# Reading a minibinder interface, one substitution at a time

The target is a Clp R domain-containing protein from Nocardia, or possibly one domain of it: MTQPDAALTLTPRTNWVFGYAQAVARERGHDYIGPEHLQLAILDNPDAVPVHVLGSLGGEPREIAETLRSAMRSDAYEPAANRNRIVGAAGDLARRFGHDYIGVEHLQLALLRNRECLAIRELAGAGVCLDEFEAALTEQMRS

The starting design is a minibinder of 64 residues: SDKPMSKEEENEFMLRGFFILAKHMNKDGKIDINNPEDIEKFVKEFAKAFPGFDKYYEEWEKKQ

Predicted starting complex, target first:
Amino acid sequence: MTQPDAALTLTPRTNWVFGYAQAVARERGHDYIGPEHLQLAILDNPDAVPVHVLGSLGGEPREIAETLRSAMRSDAYEPAANRNRIVGAAGDLARRFGHDYIGVEHLQLALLRNRECLAIRELAGAGVCLDEFEAALTEQMRS
Amino acid sequence: SDKPMSKEEENEFMLRGFFILAKHMNKDGKIDINNPEDIEKFVKEFAKAFPGFDKYYEEWEKKQ
Repeated sequence: MTQPDAALTLTPRTNWVFGYAQAVARERGHDYIGPEHLQLAILDNPDAVPVHVLGSLGGEPREIAETLRSAMRSDAYEPAANRNRIVGAAGDLARRFGHDYIGVEHLQLALLRNRECLAIRELAGAGVCLDEFEAALTEQMRS
Repeated sequence: SDKPMSKEEENEFMLRGFFILAKHMNKDGKIDINNPEDIEKFVKEFAKAFPGFDKYYEEWEKKQ
């Protein structure tokens, strides 16, 4: 392992995703970042690997983002802080693939590990086959 | 993705994100995208998440 003791580096696109998720959270009066904020930030980045993969599977990233925004406006939506847990899972995935960085694809895989959260339920509700999405992302990362 | 990004590409991503979020805030009635004062306020709020964005936006706007 070339960097066993160093923290993994976030790619510039991953840094953008976190900054955008923070802006979304602030706009909504949330003082935390959860899976919904991160999923929106990914979907609003058309150059991100997960968005390209989603599109190749017939998904509609812009429409899914709109649906998620609407669901987040619901009085039943109970946002929760999960950023550190999601980042930790993304780092674990990156290390398992032998990567010394955390890319947006690792974040998306980490999000997919919790299929009960609103963000992932909205993907499924939009017709995205979660197993296919996960498999396609995994194929993008094989070394 | 592991491709490096130039400063210009990073700025483009910040600006793209700003307008996407501004459009949705406008749709929700939180700002008026046609009101310069609302946009100026939101530029400052967005810069809290993206340090330096307010300077970049000002320079970008002059070129339009």

The site runs along a target helix bearing Trp16, Gly19, Tyr20, Ala23 and Val24, with Thr11, Pro12 and Arg13 at one end and Arg26, Glu27 and Arg28 at the other. Alongside lie the target's Asp44, Pro46, Glu66, Arg69 and Arg73. The binder faces this surface with two helices and their adjoining loops.

Every structure here is computed rather than measured, and so is every gain, loss or tie. Each round makes one substitution in the running best and compares the two.

## 1. F50D

The binder's Phe50 sits in the loop after its second helix, resting against the target's Trp16, Gly19 and Tyr20. How does F50D affect the predicted thermodynamic favourability of binding?

It goes down sharply, and the starting design remains the running best. The variant cannot be placed on the target with confidence, so its contacts are unknown. A short, charged aspartate is probably a poor replacement for a ring that covers a largely nonpolar patch.

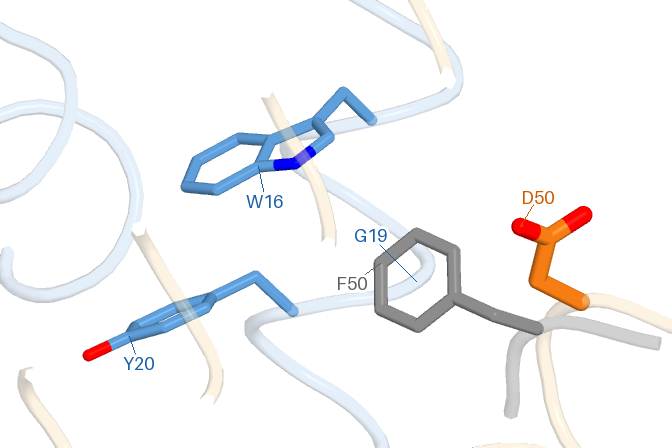
F50D laid onto the earlier design's pose, with the old side chain in gray, the new one in orange and the target's Trp16, Gly19 and Tyr20 in blue. The close-ups each come from a single predicted structure, whose polar contacts are dashed; the text counts only contacts that most of the models share.

## 2. H24W

His24, on the binder's first helix, hydrogen-bonds to the target's Glu66 and Arg69 and also lies against that arginine. Is H24W predicted to improve binding, or is it a liability?

Neither; it is about neutral and is not kept. Tryptophan gives up the hydrogen bonds but stays against Arg69. Elsewhere, binder Asp2 meets target Thr11, and target Arg28 forms a salt bridge with binder Asp28 while nearing the like charge of binder Lys30. These changes may cancel, or a flat ring against Arg69 may matter more than the hydrogen bonds.

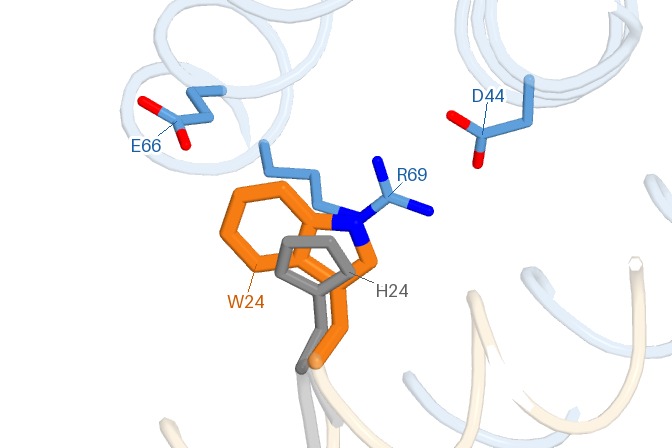
H24W with the target's Asp44, Glu66 and Arg69.

## 3. S1M

Ser1, at the tip of the binder's opening loop, makes a hydrogen bond to target Arg13 and a backbone hydrogen bond to target Glu105. Does S1M help or hurt predicted binding?

Neither, so serine stays. Methionine only grazes Glu105, while binder Asp2 picks up a hydrogen bond to target Thr11 and leans on Arg13, though close to the negative Glu105. The loop seems able to trade one set of contacts for another.

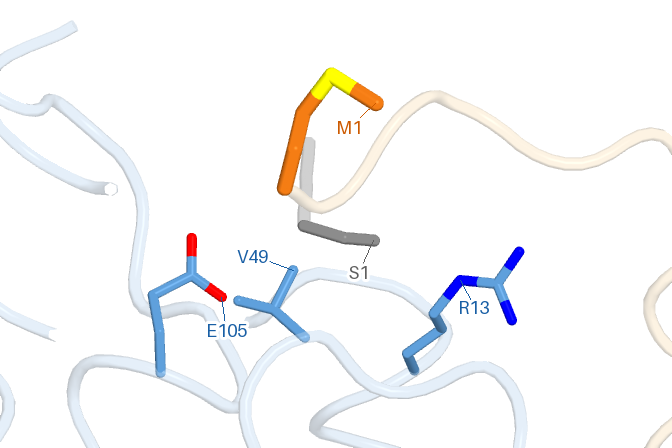
S1M with the target's Arg13, Val49 and Glu105.

## 4. M25A

Met25, on the binder's first helix, lies against target Glu27. For modelled binding, is the M25A variant an upgrade or a downgrade?

An upgrade, and it becomes the running best. Alanine hardly reaches Glu27, but binder Phe42 now meets that residue, and binder Leu21 meets target Tyr20. Binder Lys48 also comes near the like charge of target Arg26, and binder Phe13 loses a backbone hydrogen bond to target Trp16. Removing a long side chain may let its neighbours settle more closely onto the target.

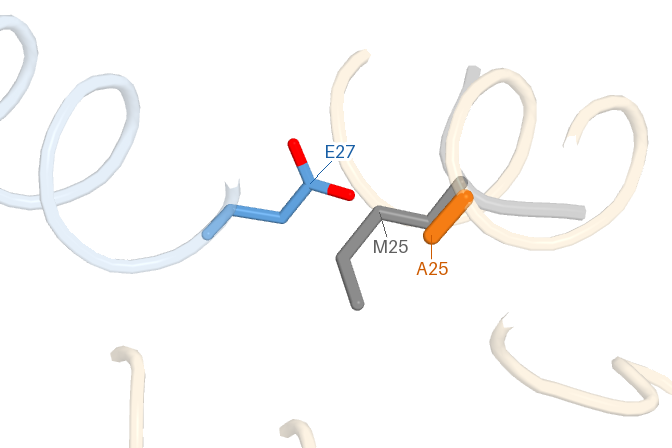
M25A with the target's Glu27.

## 5. F50Y

Binder Phe50 covers the target's Trp16, Gly19 and Tyr20 from its loop, and tyrosine differs from it by one hydroxyl group. Would the F50Y variant be a stronger or a weaker candidate for binding?

Much weaker, according to the prediction, so phenylalanine stays. Tyrosine finds no lasting contact with the target. Taken with F50D, this suggests that the patch needs a nonpolar partner, and perhaps has no room for an extra oxygen.

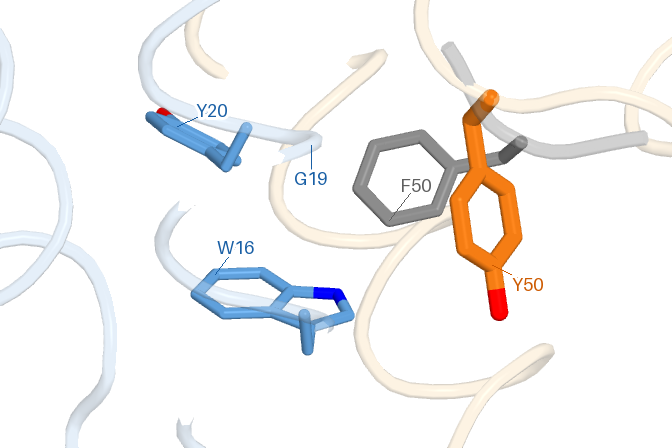
F50Y with the target's Trp16, Gly19 and Tyr20.

## 6. E45A

Glu45, on the binder's second helix, only brushes target Arg26. Does E45A undermine what the running best is predicted to do well?

Yes, it does, and it is dropped. Alanine brushes Arg26 too, so the contacts alone do not explain the loss. Opposite charges attract without touching, however, and the glutamate may contribute from a distance.

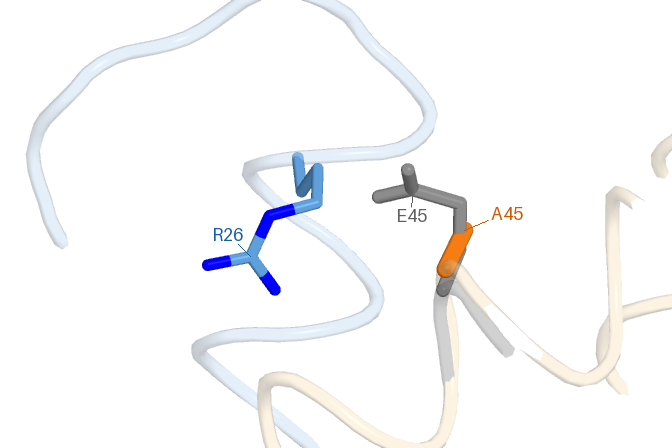
E45A with the target's Arg26.

## 7. D28E

Asp28, near the end of the binder's first helix, forms a salt bridge with target Arg73 while sitting close to the negative target Glu27. What does D28E do to the computed favourability of binding?

It goes up, and D28E joins M25A in the running best. Glutamate keeps both the salt bridge and the like-charged neighbour, and now also rests against Arg73. Its extra methylene group probably lets the same charge reach the arginine more comfortably.

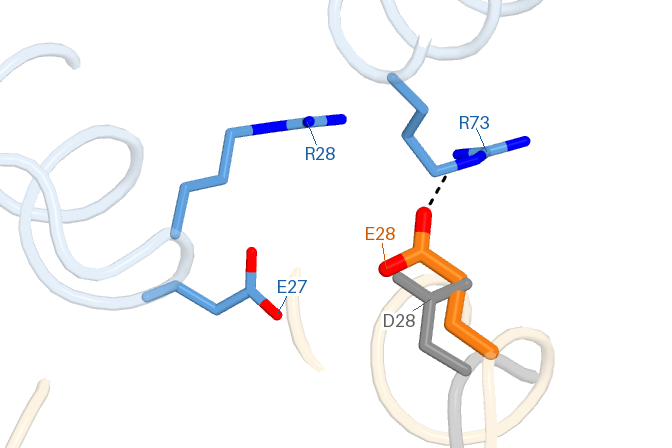
D28E with the target's Glu27, Arg28 and Arg73.

## 8. H24Q

In the running best, His24 on the binder's first helix lies against target Arg69 without its earlier hydrogen bonds. Does H24Q improve predicted binding, or is it a liability?

It's a liability, and histidine stays. Glutamine also touches Arg69, so no lost partner accounts for the result. Since tryptophan is tolerated here, a plausible reading is that an aromatic ring suits the flat end of arginine better than a flexible amide does.

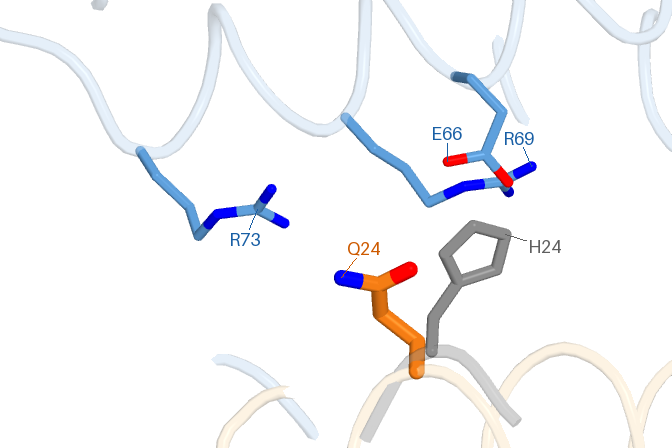
H24Q with the target's Glu66, Arg69 and Arg73.

## 9. I20K

Ile20, on the binder's first helix, sits against target Asp44. Is I20K expected to help binding or hurt it?

It hurts, and is set aside. Lysine touches Asp44 but forms no salt bridge with it. Meanwhile binder Lys3 loses its backbone hydrogen bond to target Arg13, and binder Arg16 loses contact with target Pro46. The new charge may pay the cost of shedding water without gaining a well-placed partner.

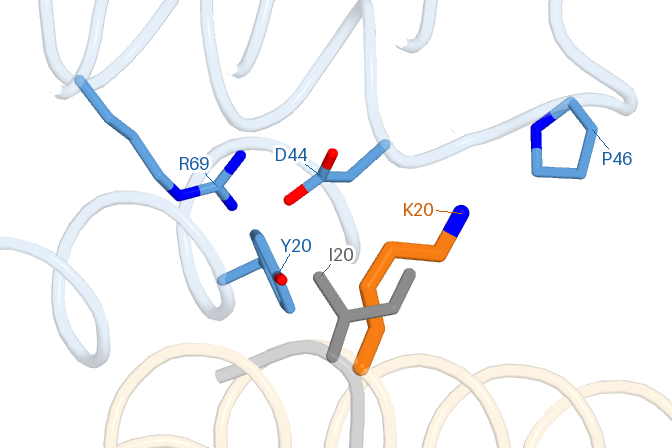
I20K with the target's Tyr20, Asp44, Pro46 and Arg69.

## 10. D2Y

Asp2, in the binder's opening loop, now lies against the target's Thr11 and Arg13, with a hydrogen bond to the first and a salt bridge to the second. Is the D2Y variant a predicted upgrade or downgrade for binding?

Neither; it is a sideways move, and aspartate stays. Tyrosine exchanges those polar links for contact with the target's Thr11 and Pro12. As with S1M, the loop appears to have more than one workable arrangement.

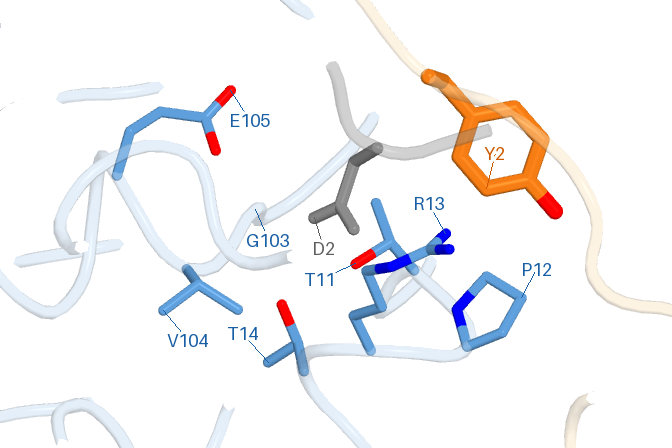
D2Y with nearby target residues including Thr11, Pro12, Arg13 and Glu105.

## 11. E28G

Glu28, on the binder's first helix, rests on target Arg73 and pairs with its charge, with target Glu27 close by. Would the E28G variant make a stronger or a weaker candidate?

Far weaker, the prediction suggests, so glutamate stays. Glycine holds no consistent contact with the target. Losing the salt bridge and the packing is the likely cause, and glycine's flexibility may also loosen the helix. Along with D28E, this points to a need for both charge and reach.

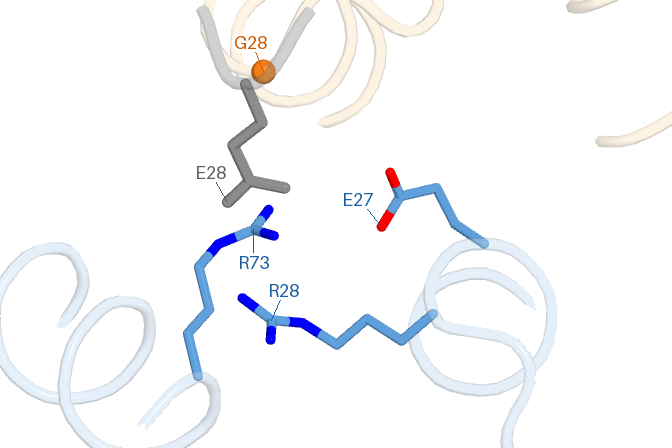
E28G with the target's Glu27, Arg28 and Arg73.

## 12. E45P

In the running best, Glu45 on the binder's second helix now forms a salt bridge with target Arg26. Does E45P undermine the modelled hold on the target?

Yes, it undermines it, and is not kept. Proline barely reaches Arg26. It can also disturb a helix, but alanine suits helices and fares worse than glutamate too, so the missing negative charge is the simpler explanation for both.

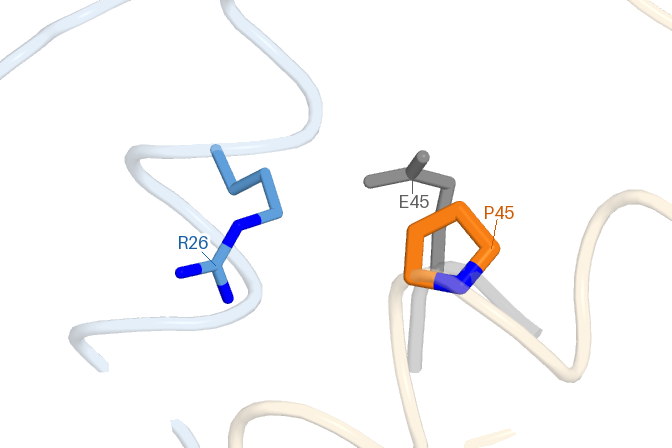
E45P with the target's Arg26.

## 13. L21Y

Leu21, on the binder's first helix, nestles against the target's Ala23, Val24 and Glu27. How is the predicted favourability of binding affected by L21Y?

It falls a long way, and leucine stays. Tyrosine touches the target's Tyr20, Ala23 and Val24 and hydrogen-bonds to the Ala23 backbone. The binder's Glu10 and Lys30 gain contact with target Pro12 and Glu27 respectively, but binder Phe13 leaves target Asp47 and binder Lys48 leaves target Arg26. Such scattered changes suggest that the bulky ring shifts the whole binder, at a cost the new hydrogen bond cannot repay.

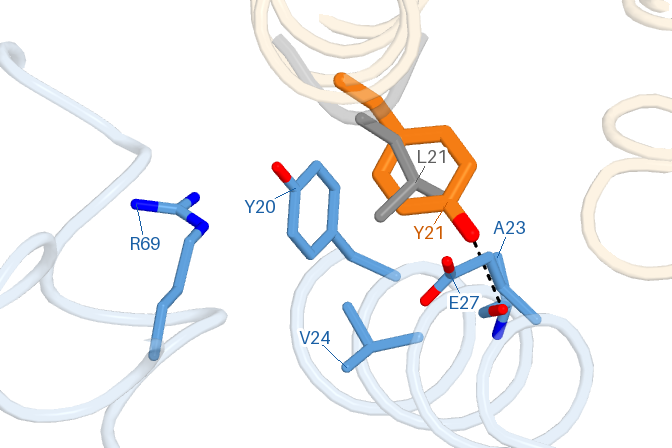
L21Y with the target's Tyr20, Ala23, Val24, Glu27 and Arg69.

## 14. K48E

Lys48, on the binder's second helix, lies against target Arg26, which brings two positive charges together. Is K48E computed to improve binding, or is it a liability?

It's a liability, so lysine stays. Glutamate keeps the contact and even forms a salt bridge with Arg26, so the contacts do not explain the result. One possibility is that it repels the binder's own Glu45, a helical turn away, or competes with it for the arginine.

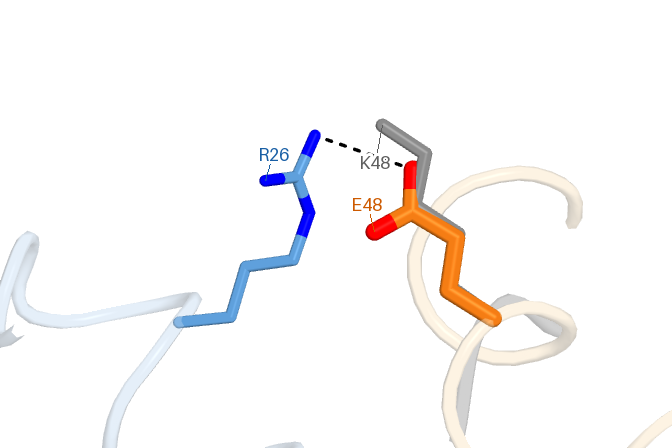
K48E with the target's Arg26.

## 15. F13M

Phe13, on the binder's first helix, touches the target's Trp16 and Asp47. Does F13M help or hurt in the prediction?

It helps, and is carried into the running best. Methionine stays on Trp16 and trades Asp47 for target Arg13. A flexible nonpolar chain may follow the tryptophan ring and the arginine's hydrocarbon stem better than a rigid ring can.

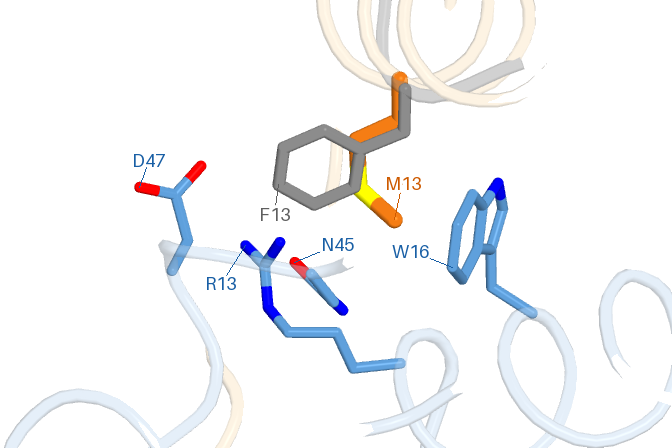
F13M with the target's Arg13, Trp16, Asn45 and Asp47.

## 16. F46I

Phe46, on the binder's second helix, rests against the target's Tyr20 and Ala23. For predicted binding, is the F46I variant an upgrade or a downgrade?

A large downgrade, and phenylalanine stays. Isoleucine only skims Ala23. Binder Leu21 also loses the target's Ala23 and Val24, and binder Arg16 loses target Pro46. Being nonpolar is apparently not enough here: the ring's reach seems to help seat the first helix as well as the second.

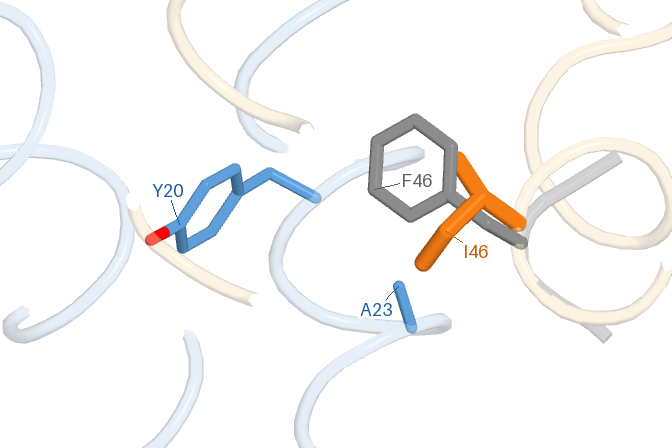
F46I with the target's Tyr20 and Ala23.

## The final design

The overall best carries M25A, D28E and F13M: SDKPMSKEEENEMMLRGFFILAKHANKEGKIDINNPEDIEKFVKEFAKAFPGFDKYYEEWEKKQ

It is predicted to bind far better than the starting design, and its interface is modelled with confidence.

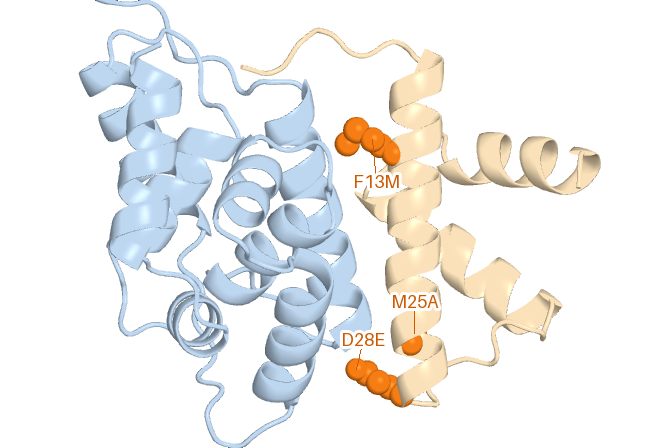
The whole final complex, with the target in pale blue, the binder in pale orange and the side chains that differ from the start as orange spheres.

## What this target wants from a binder

The predictions favour a closely fitted nonpolar centre along the target helix. Binder Phe50 covers the target's Trp16, Gly19 and Tyr20, binder Phe46 covers its Tyr20 and Ala23, and binder Leu21 covers its Ala23, Val24 and Glu27. Every substitution tried at these three positions is very costly. Beside them, methionine is preferred to phenylalanine at binder position 13, and a small alanine to methionine at position 25.

Around that centre, the predictions favour glutamate at binder positions 28 and 45. In the final design, Glu28 rests on target Arg73 while its salt bridge goes to target Arg28, and Glu45 pairs with target Arg26. Binder position 24 does best with a ring against target Arg69, whereas positions 1 and 2 tolerate the substitutions tried.

On the binder, the predictions argue against adding polarity at position 50, enlarging position 21, shortening position 46 or removing the acid at position 28 or 45. They also discourage matching charges by proximity alone: I20K and K48E each put an opposite charge beside a charged target residue, and both lower predicted binding.